# Reading an Antibody Interface on Gamma-Glutamylcyclotransferase

Target, gamma-glutamylcyclotransferase from Clostridiaceae (its residues carry no prefix): MTQKIFVYGSLMKGFFNYNNYLKDKIKSRKLAKVKGELYHLDNKGYPALLEGDDDVFGELIEIEDFDKNLVSLDTLEGYIEKNSELNEYNRVIKDIKLLDNEKILKAYVYSFNLKNIQNRNAKKTYIPSGSWREYMKVKSKRVI

Starting antibody Fv, heavy chain (H:) and light chain (L:), each numbered sequentially: VH: DVQLQESGPGLVKPSQSLSLTCTVTGYSTDSDYDVNWIRQFPGNKLEWMGYISVYLQSYYNPSLKSRISITRDTSKNQFFLQLNSVTTEDTATYYCAIDDIDFDYWGQGTLVTVSA VL: DIVLTQSPTIMSVSPGEKVTLTCSASSSVDNYGIYWYQQKPGSSPKVWIYSASNLASGVPARFSGSGSGTSYSLTISSMEAEDAASYFCLQLTVGGNTFGGGTKLELK

Every structure and every effect on binding described here is computed, inferred from how a structure prediction model rates the interface, and none of it has been measured.

## The H3 tip and the H1 acids

H:I101L + H:D102E + H:F103Y is likely, relative to the baseline, detrimental to binding the target. All three positions lie in the H3 loop. In the baseline, H:Ile101 packs against Ile144, while H:Asp102 and H:Phe103 have no lasting contact with the target. For the variant, the model settles on no reliable placement of any of the three. Each substitution is chemically mild, so the contacts do not explain the loss. The baseline stays as it was.

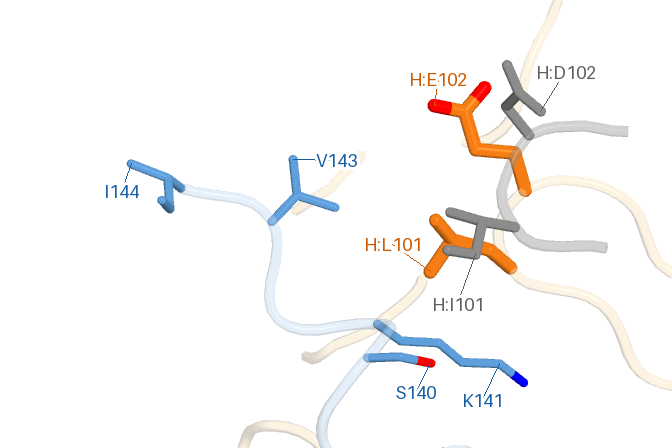
Close-up of H:I101L and H:D102E, with the old side chains in gray, the new ones in orange, and target residues Ser140, Lys141, Val143 and Ile144 in blue. The close-ups each come from a single predicted structure, whose polar contacts are dashed; only those that persist from model to model count as bonds in the text.

If the binder is given H:D32N + H:D99Y + L:Y32S, it will likely bind the target worse. In the baseline, H:Asp32 in H1 forms salt bridges with Arg29 and Arg133, although it also sits near the like-charged Glu59. H:Asp99 in H3 forms a salt bridge with Lys137, and L:Tyr32 in L1 lightly meets Lys141 and Arg142. None of the replacements is placed with confidence. Asparagine and tyrosine are both uncharged, so the probable cost is the loss of two acids that face basic residues. The baseline is kept.

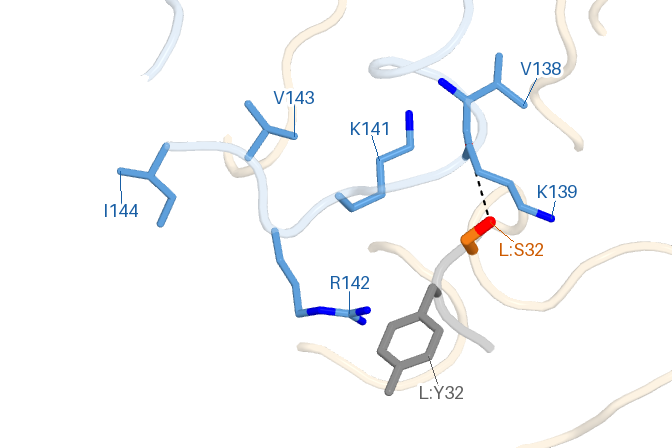
Close-up of L:Y32S beside target residues Val138, Lys139, Lys141, Arg142, Val143 and Ile144.

## The H2 and L3 loops

I'd call H:S53T + H:D102E + L:L92V a winner for binding the target, as far as prediction goes. H:Ser53 in H2 lightly touches Glu134, and as threonine it reaches Arg133 as well. H:Asp102 and L:Leu92, the latter in L3, start without steady contacts. Glutamate at H:102 then comes near Lys141, and valine at L:92 comes near Val138. These gains are small but chemically sensible, since an acid approaches a lysine and one nonpolar side chain approaches another. No single substitution can be credited. All three are carried into the new baseline.

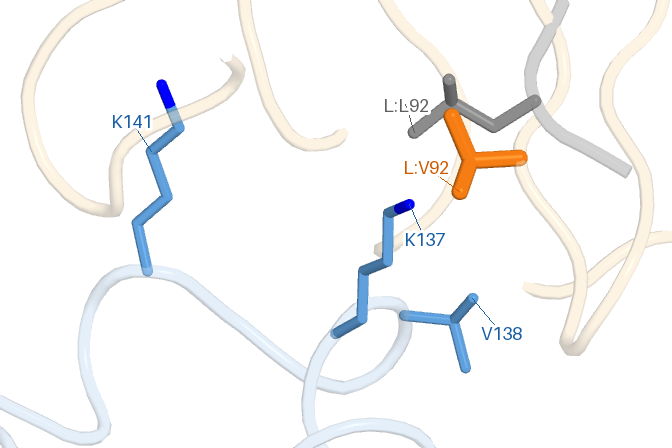
Close-up of L:L92V beside target residues Lys137, Val138 and Lys141.

H:I101L + H:F103Y + L:G95Y is likely a setback. In the new baseline, the backbone of H:Ile101 hydrogen-bonds to Lys141 and the residue packs against Ile144. With leucine, only a light contact with Lys141 remains. H:Phe103 loses its slight contact with Lys141, and L:Gly95 in L3 loses its slight contact with Glu134. The binder also shifts on the target, and H:Asp99 gains a salt bridge with Lys141. That new charge pair probably does not make up for the contacts lost around H:101. The baseline is unchanged.

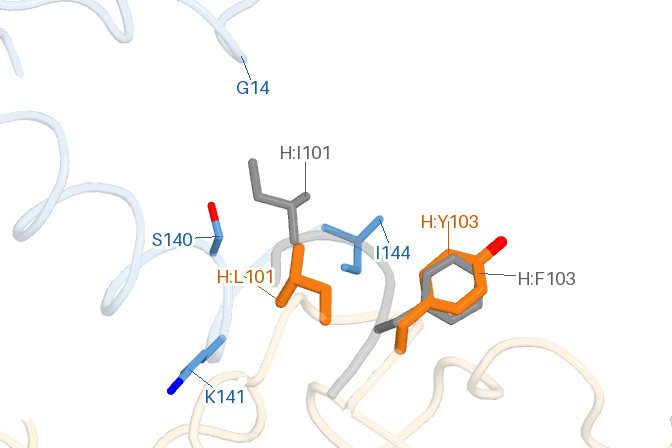
Close-up of H:I101L and H:F103Y beside target residues Gly14, Ser140, Lys141 and Ile144.

## The acids and tyrosines around Glu134

Bearing the H:D34W + H:Y59F + L:Y50M substitutions, the binder is predicted to bind the target less strongly. H:Asp34 in H1 forms salt bridges with Arg133 and Lys137, despite the like charge of nearby Glu134. Tryptophan packs on the same two basic residues and hydrogen-bonds to Glu134. H:Phe59 now packs on Glu134, which H:Tyr59 only grazed along with Ser129. L:Met50, however, loses the packing of L:Tyr50 on Lys141. Elsewhere, H:Asp32 gains a salt bridge with Arg133 and H:Tyr51 moves onto Lys137, but H:Asp99 loses its salt bridge with Lys137. The new contacts probably do not repay the lost charge pairs. The baseline stands.

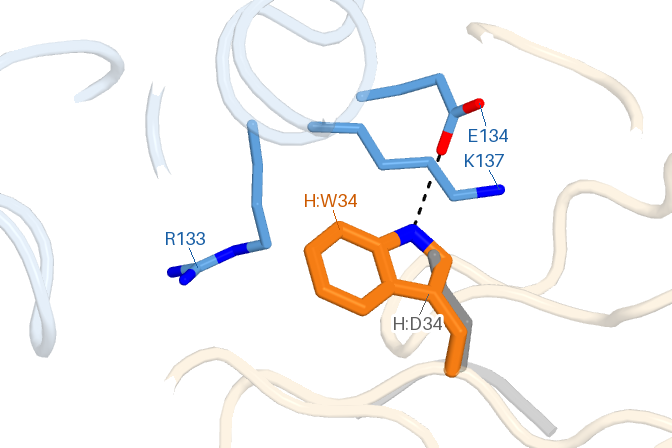
Close-up of H:D34W beside target residues Arg133, Glu134 and Lys137.

With H:I101L + L:G95Y installed, the binder is predicted to prove an inferior binder. This variant repeats an earlier one but leaves H:Phe103 alone, so H:F103Y is not needed for a loss. H:Leu101 packs on Lys141 but gives up both the backbone hydrogen bond to that residue and the packing on Ile144. L:Tyr95 keeps no steady contact, where L:Gly95 had lightly met Glu134. The lost nonpolar contact with Ile144 may contribute, though the two substitutions cannot be separated. Neither is adopted.

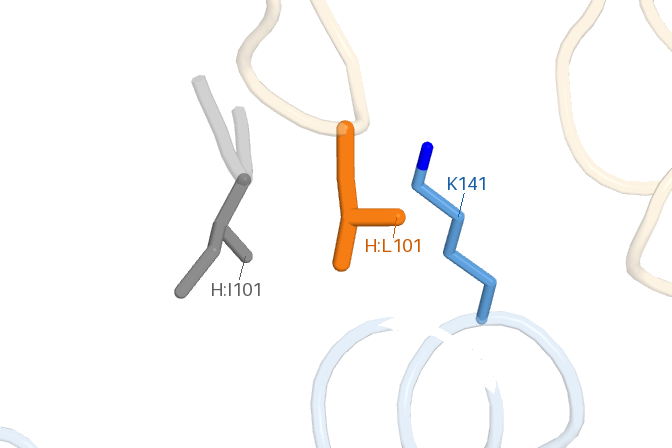
Close-up of H:I101L beside target residue Lys141, with the earlier binder laid onto the new pose.

H:Y51F + H:E102H + L:Y32E is likely, relative to the baseline, detrimental to binding the target. H:Tyr51 in H2 hydrogen-bonds to Glu134 and packs against it, but phenylalanine only grazes that residue. H:His102 loses the light contact that H:Glu102 had with Lys141. L:Glu32 leaves Lys139 and Ser140 and packs on Arg142 and Val143 instead. Phenylalanine lacks tyrosine's hydroxyl group, which probably accounts for the missing hydrogen bond. The baseline remains in place.

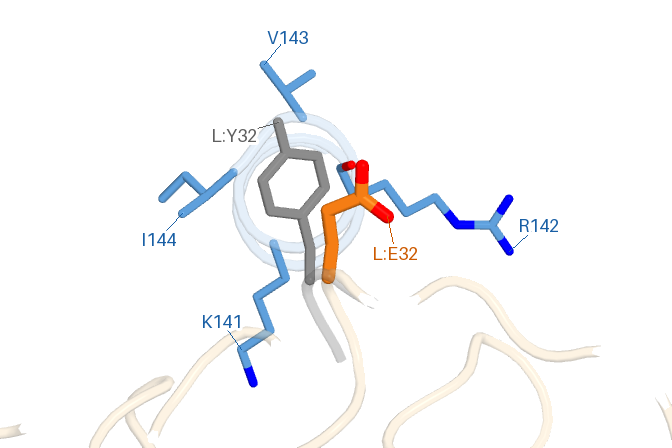
Close-up of L:Y32E beside target residues Lys141, Arg142, Val143 and Ile144, with the earlier binder laid onto the new pose.

## The H:Tyr55 contact and the light-chain loops

If the binder is given H:Y55Q + H:D100W + L:V94R, it will likely bind the target much worse. H:Tyr55 in H2 packs against Phe57, Leu99, Ser131 and Arg133. H:Asp100 lightly touches Lys141, and L:Val94 packs on Val138. The model finds no dependable position for any of the new side chains. Glutamine has no aromatic ring to set against Phe57 and Leu99, which is a likely part of this large loss. The baseline is retained.

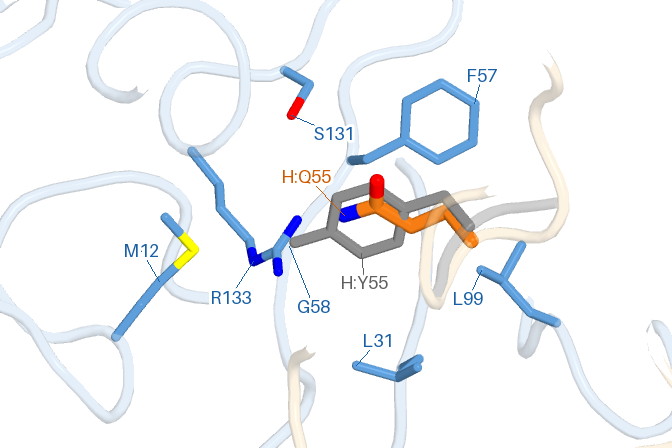
Close-up of H:Y55Q beside target residues Met12, Leu31, Phe57, Gly58, Leu99, Ser131 and Arg133, with the variant laid onto the earlier pose.

I'd call L:D30E + L:G95Y a clear loser for binding the target, by prediction. L:Asp30 in L1 forms a salt bridge with Lys139, and L:Gly95 lies lightly against Glu134. Neither replacement is placed with confidence. Glutamate keeps the negative charge, so charge alone does not account for the large drop. Tyrosine is far bulkier than glycine and may fit poorly in this pose. Both substitutions are dropped.

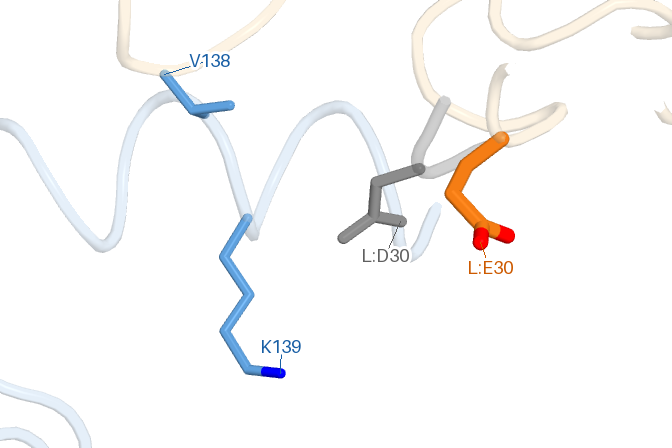
Close-up of L:D30E beside target residues Val138 and Lys139.

H:D32W + H:Y55K + L:G95R is likely a major setback. In this baseline, H:Asp32 is noted only for its closeness to the like-charged Glu59, so its contacts give no clear reason to miss it. H:Tyr55 still packs on Phe57, Leu99, Ser131 and Arg133, and L:Gly95 still grazes Glu134. All three replacements lack a trustworthy placement. Lysine removes the aromatic ring and brings a positive charge toward Arg133, a plausible source of trouble. The baseline does not change.

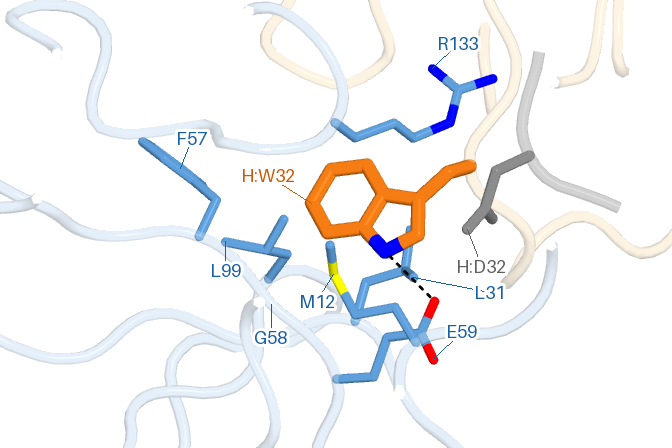
Close-up of H:D32W beside target residues Met12, Leu31, Phe57, Gly58, Glu59, Leu99 and Arg133.

## H3 and its neighbors on the helix

Bearing the H:S58T + H:D104E + L:D30E substitutions, the binder is predicted to bind the target far more strongly. H:Thr58 in H2 makes no steady contact, just like the serine before it. H:Glu104 in H3 gains a light touch on Lys141, while L:Glu30 loses the salt bridge that L:Asp30 made with Lys139. The larger changes come as the whole binder shifts. H:Asp100 gains a salt bridge with Arg133, and H:Ile101 now packs on Met136 and Lys137, while H:Tyr51 gives up its contacts with Glu134. The new H3 contacts may outweigh those losses, but which substitution prompts the shift is unclear. All three enter the baseline.

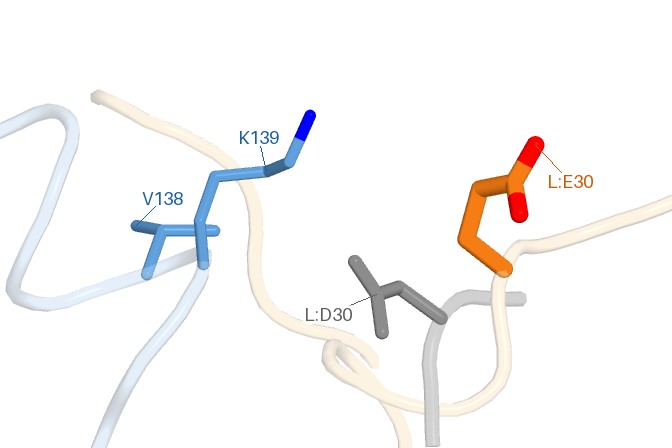
Close-up of L:D30E beside target residues Val138 and Lys139.

With H:I101L + L:G95E installed, the binder is predicted to prove a superior binder. In the shifted pose, H:Ile101 packs on Met136, Lys137, Ser140 and Arg142. Leucine keeps Met136 and Lys137, adds Phe15, and preserves the backbone-to-backbone hydrogen bond with Arg142. L:95 has no steady contact before or after. Leucine's nonpolar side chain suits Phe15 and Met136, which may help here even though H:I101L appeared in losing variants in the earlier pose. Both substitutions join the baseline.

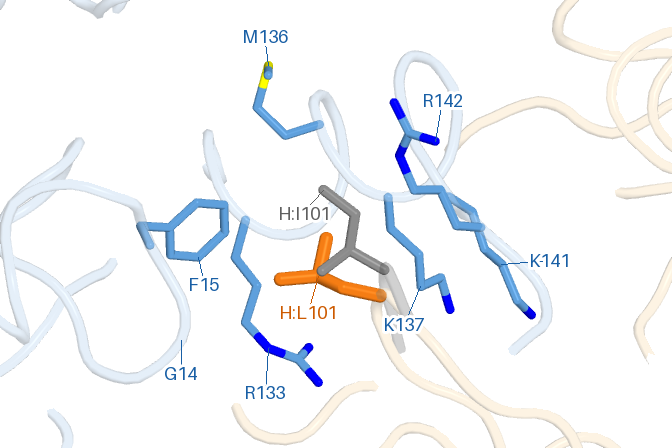
Close-up of H:I101L beside target residues Gly14, Phe15, Arg133, Met136, Lys137, Lys141 and Arg142.

H:T53R + H:L101H is likely, relative to the baseline, strongly detrimental to binding the target. H:Thr53 packs on Glu134, and H:Leu101 holds the contacts just described. Neither new side chain is placed reliably. Arginine might have been expected to suit Glu134, so the contacts do not explain a fault there. Histidine is more polar than leucine and probably a poorer match for Phe15 and Met136. The baseline holds.

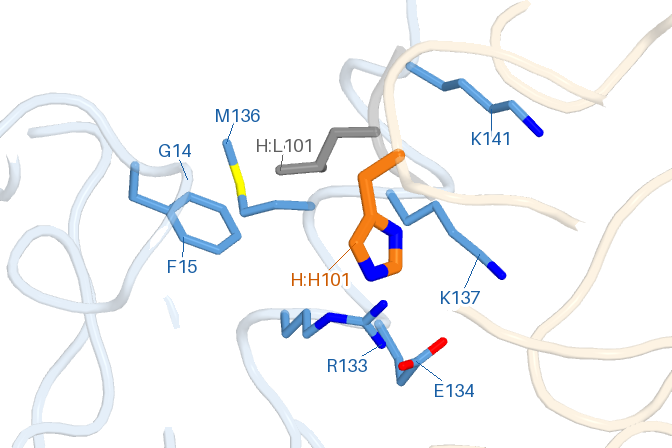
Close-up of H:L101H beside target residues Gly14, Phe15, Arg133, Glu134, Met136, Lys137 and Lys141, with the variant laid onto the earlier pose.

If the binder is given H:D32G + H:L101W, it will likely bind the target much worse. H:Asp32 has a salt bridge with Arg29, again close to Glu59, and glycine makes no steady contact. H:Trp101 still packs on Phe15, Met136 and Lys137 but loses the backbone hydrogen bond with Arg142. H:Asp34 also loses its salt bridge with Arg133. H:Tyr55 gains a hydrogen bond to Arg133, and L:Tyr35 packs on Lys141. Losing acidic partners for two arginines probably outweighs these gains. Neither substitution is kept.

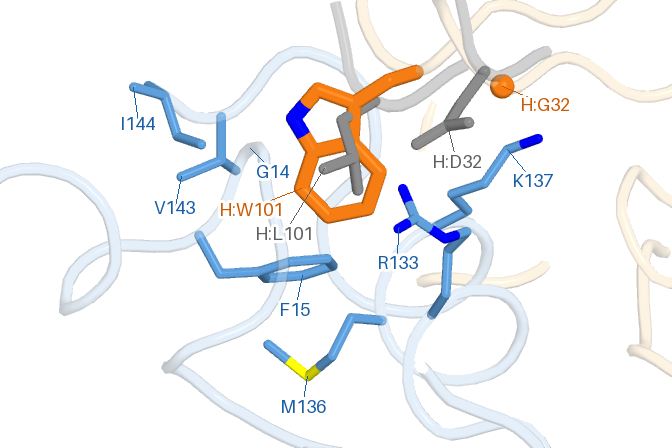
Close-up of H:L101W and H:D32G beside target residues Gly14, Phe15, Arg133, Met136, Lys137, Val143 and Ile144.

## The final design

The best design overall is the baseline completed by H:I101L + L:G95E. It also carries H:S53T, H:S58T, H:D102E, H:D104E, L:D30E and L:L92V, and is predicted to bind far better than the starting Fv.

Final design, heavy and light chains: VH: DVQLQESGPGLVKPSQSLSLTCTVTGYSTDSDYDVNWIRQFPGNKLEWMGYITVYLQTYYNPSLKSRISITRDTSKNQFFLQLNSVTTEDTATYYCAIDDLEFEYWGQGTLVTVSA VL: DIVLTQSPTIMSVSPGEKVTLTCSASSSVENYGIYWYQQKPGSSPKVWIYSASNLASGVPARFSGSGSGTSYSLTISSMEAEDAASYFCLQVTVEGNTFGGGTKLELK

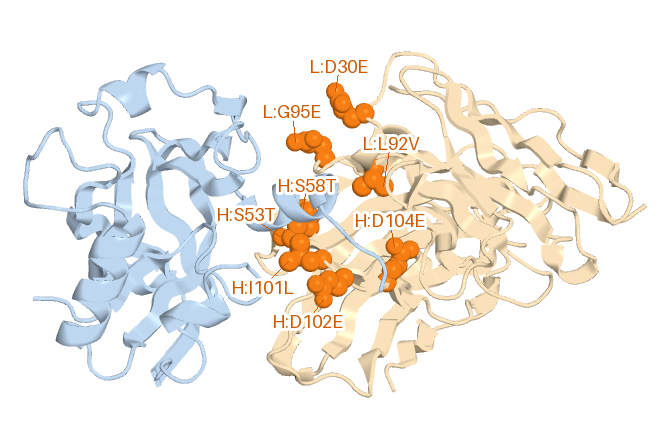
The whole final complex, with the target in pale blue, the binder in pale orange, and side chains that differ from the start shown as orange spheres.

## What this target wants from a binder

The predictions favor acids facing the target's basic residues. In the final model, H:Asp32 pairs with Arg29, H:Asp34 with Arg133 and Lys137, H:Asp99 with Lys137 and Lys141, and H:Asp100 with Arg133. Every variant that replaces one of these is predicted to bind worse, though always alongside other substitutions.

They also favor an aromatic side chain at H:55, against Leu31, Phe57 and Leu99; glutamine and lysine there both appear in large losses. At H:101, a midsized nonpolar side chain suits Phe15 and Met136, but leucine's value seems to depend on the pose. Threonine at H:53 fits beside Glu134, whereas arginine appears in a large loss.

On the light chain, tyrosines at L:32 and L:50 and valines at L:92 and L:94 cover the stretch from Val138 to Val143. Polar or charged replacements at L:32 and L:94 are best avoided, as is tyrosine at L:95, although none of these was tested alone.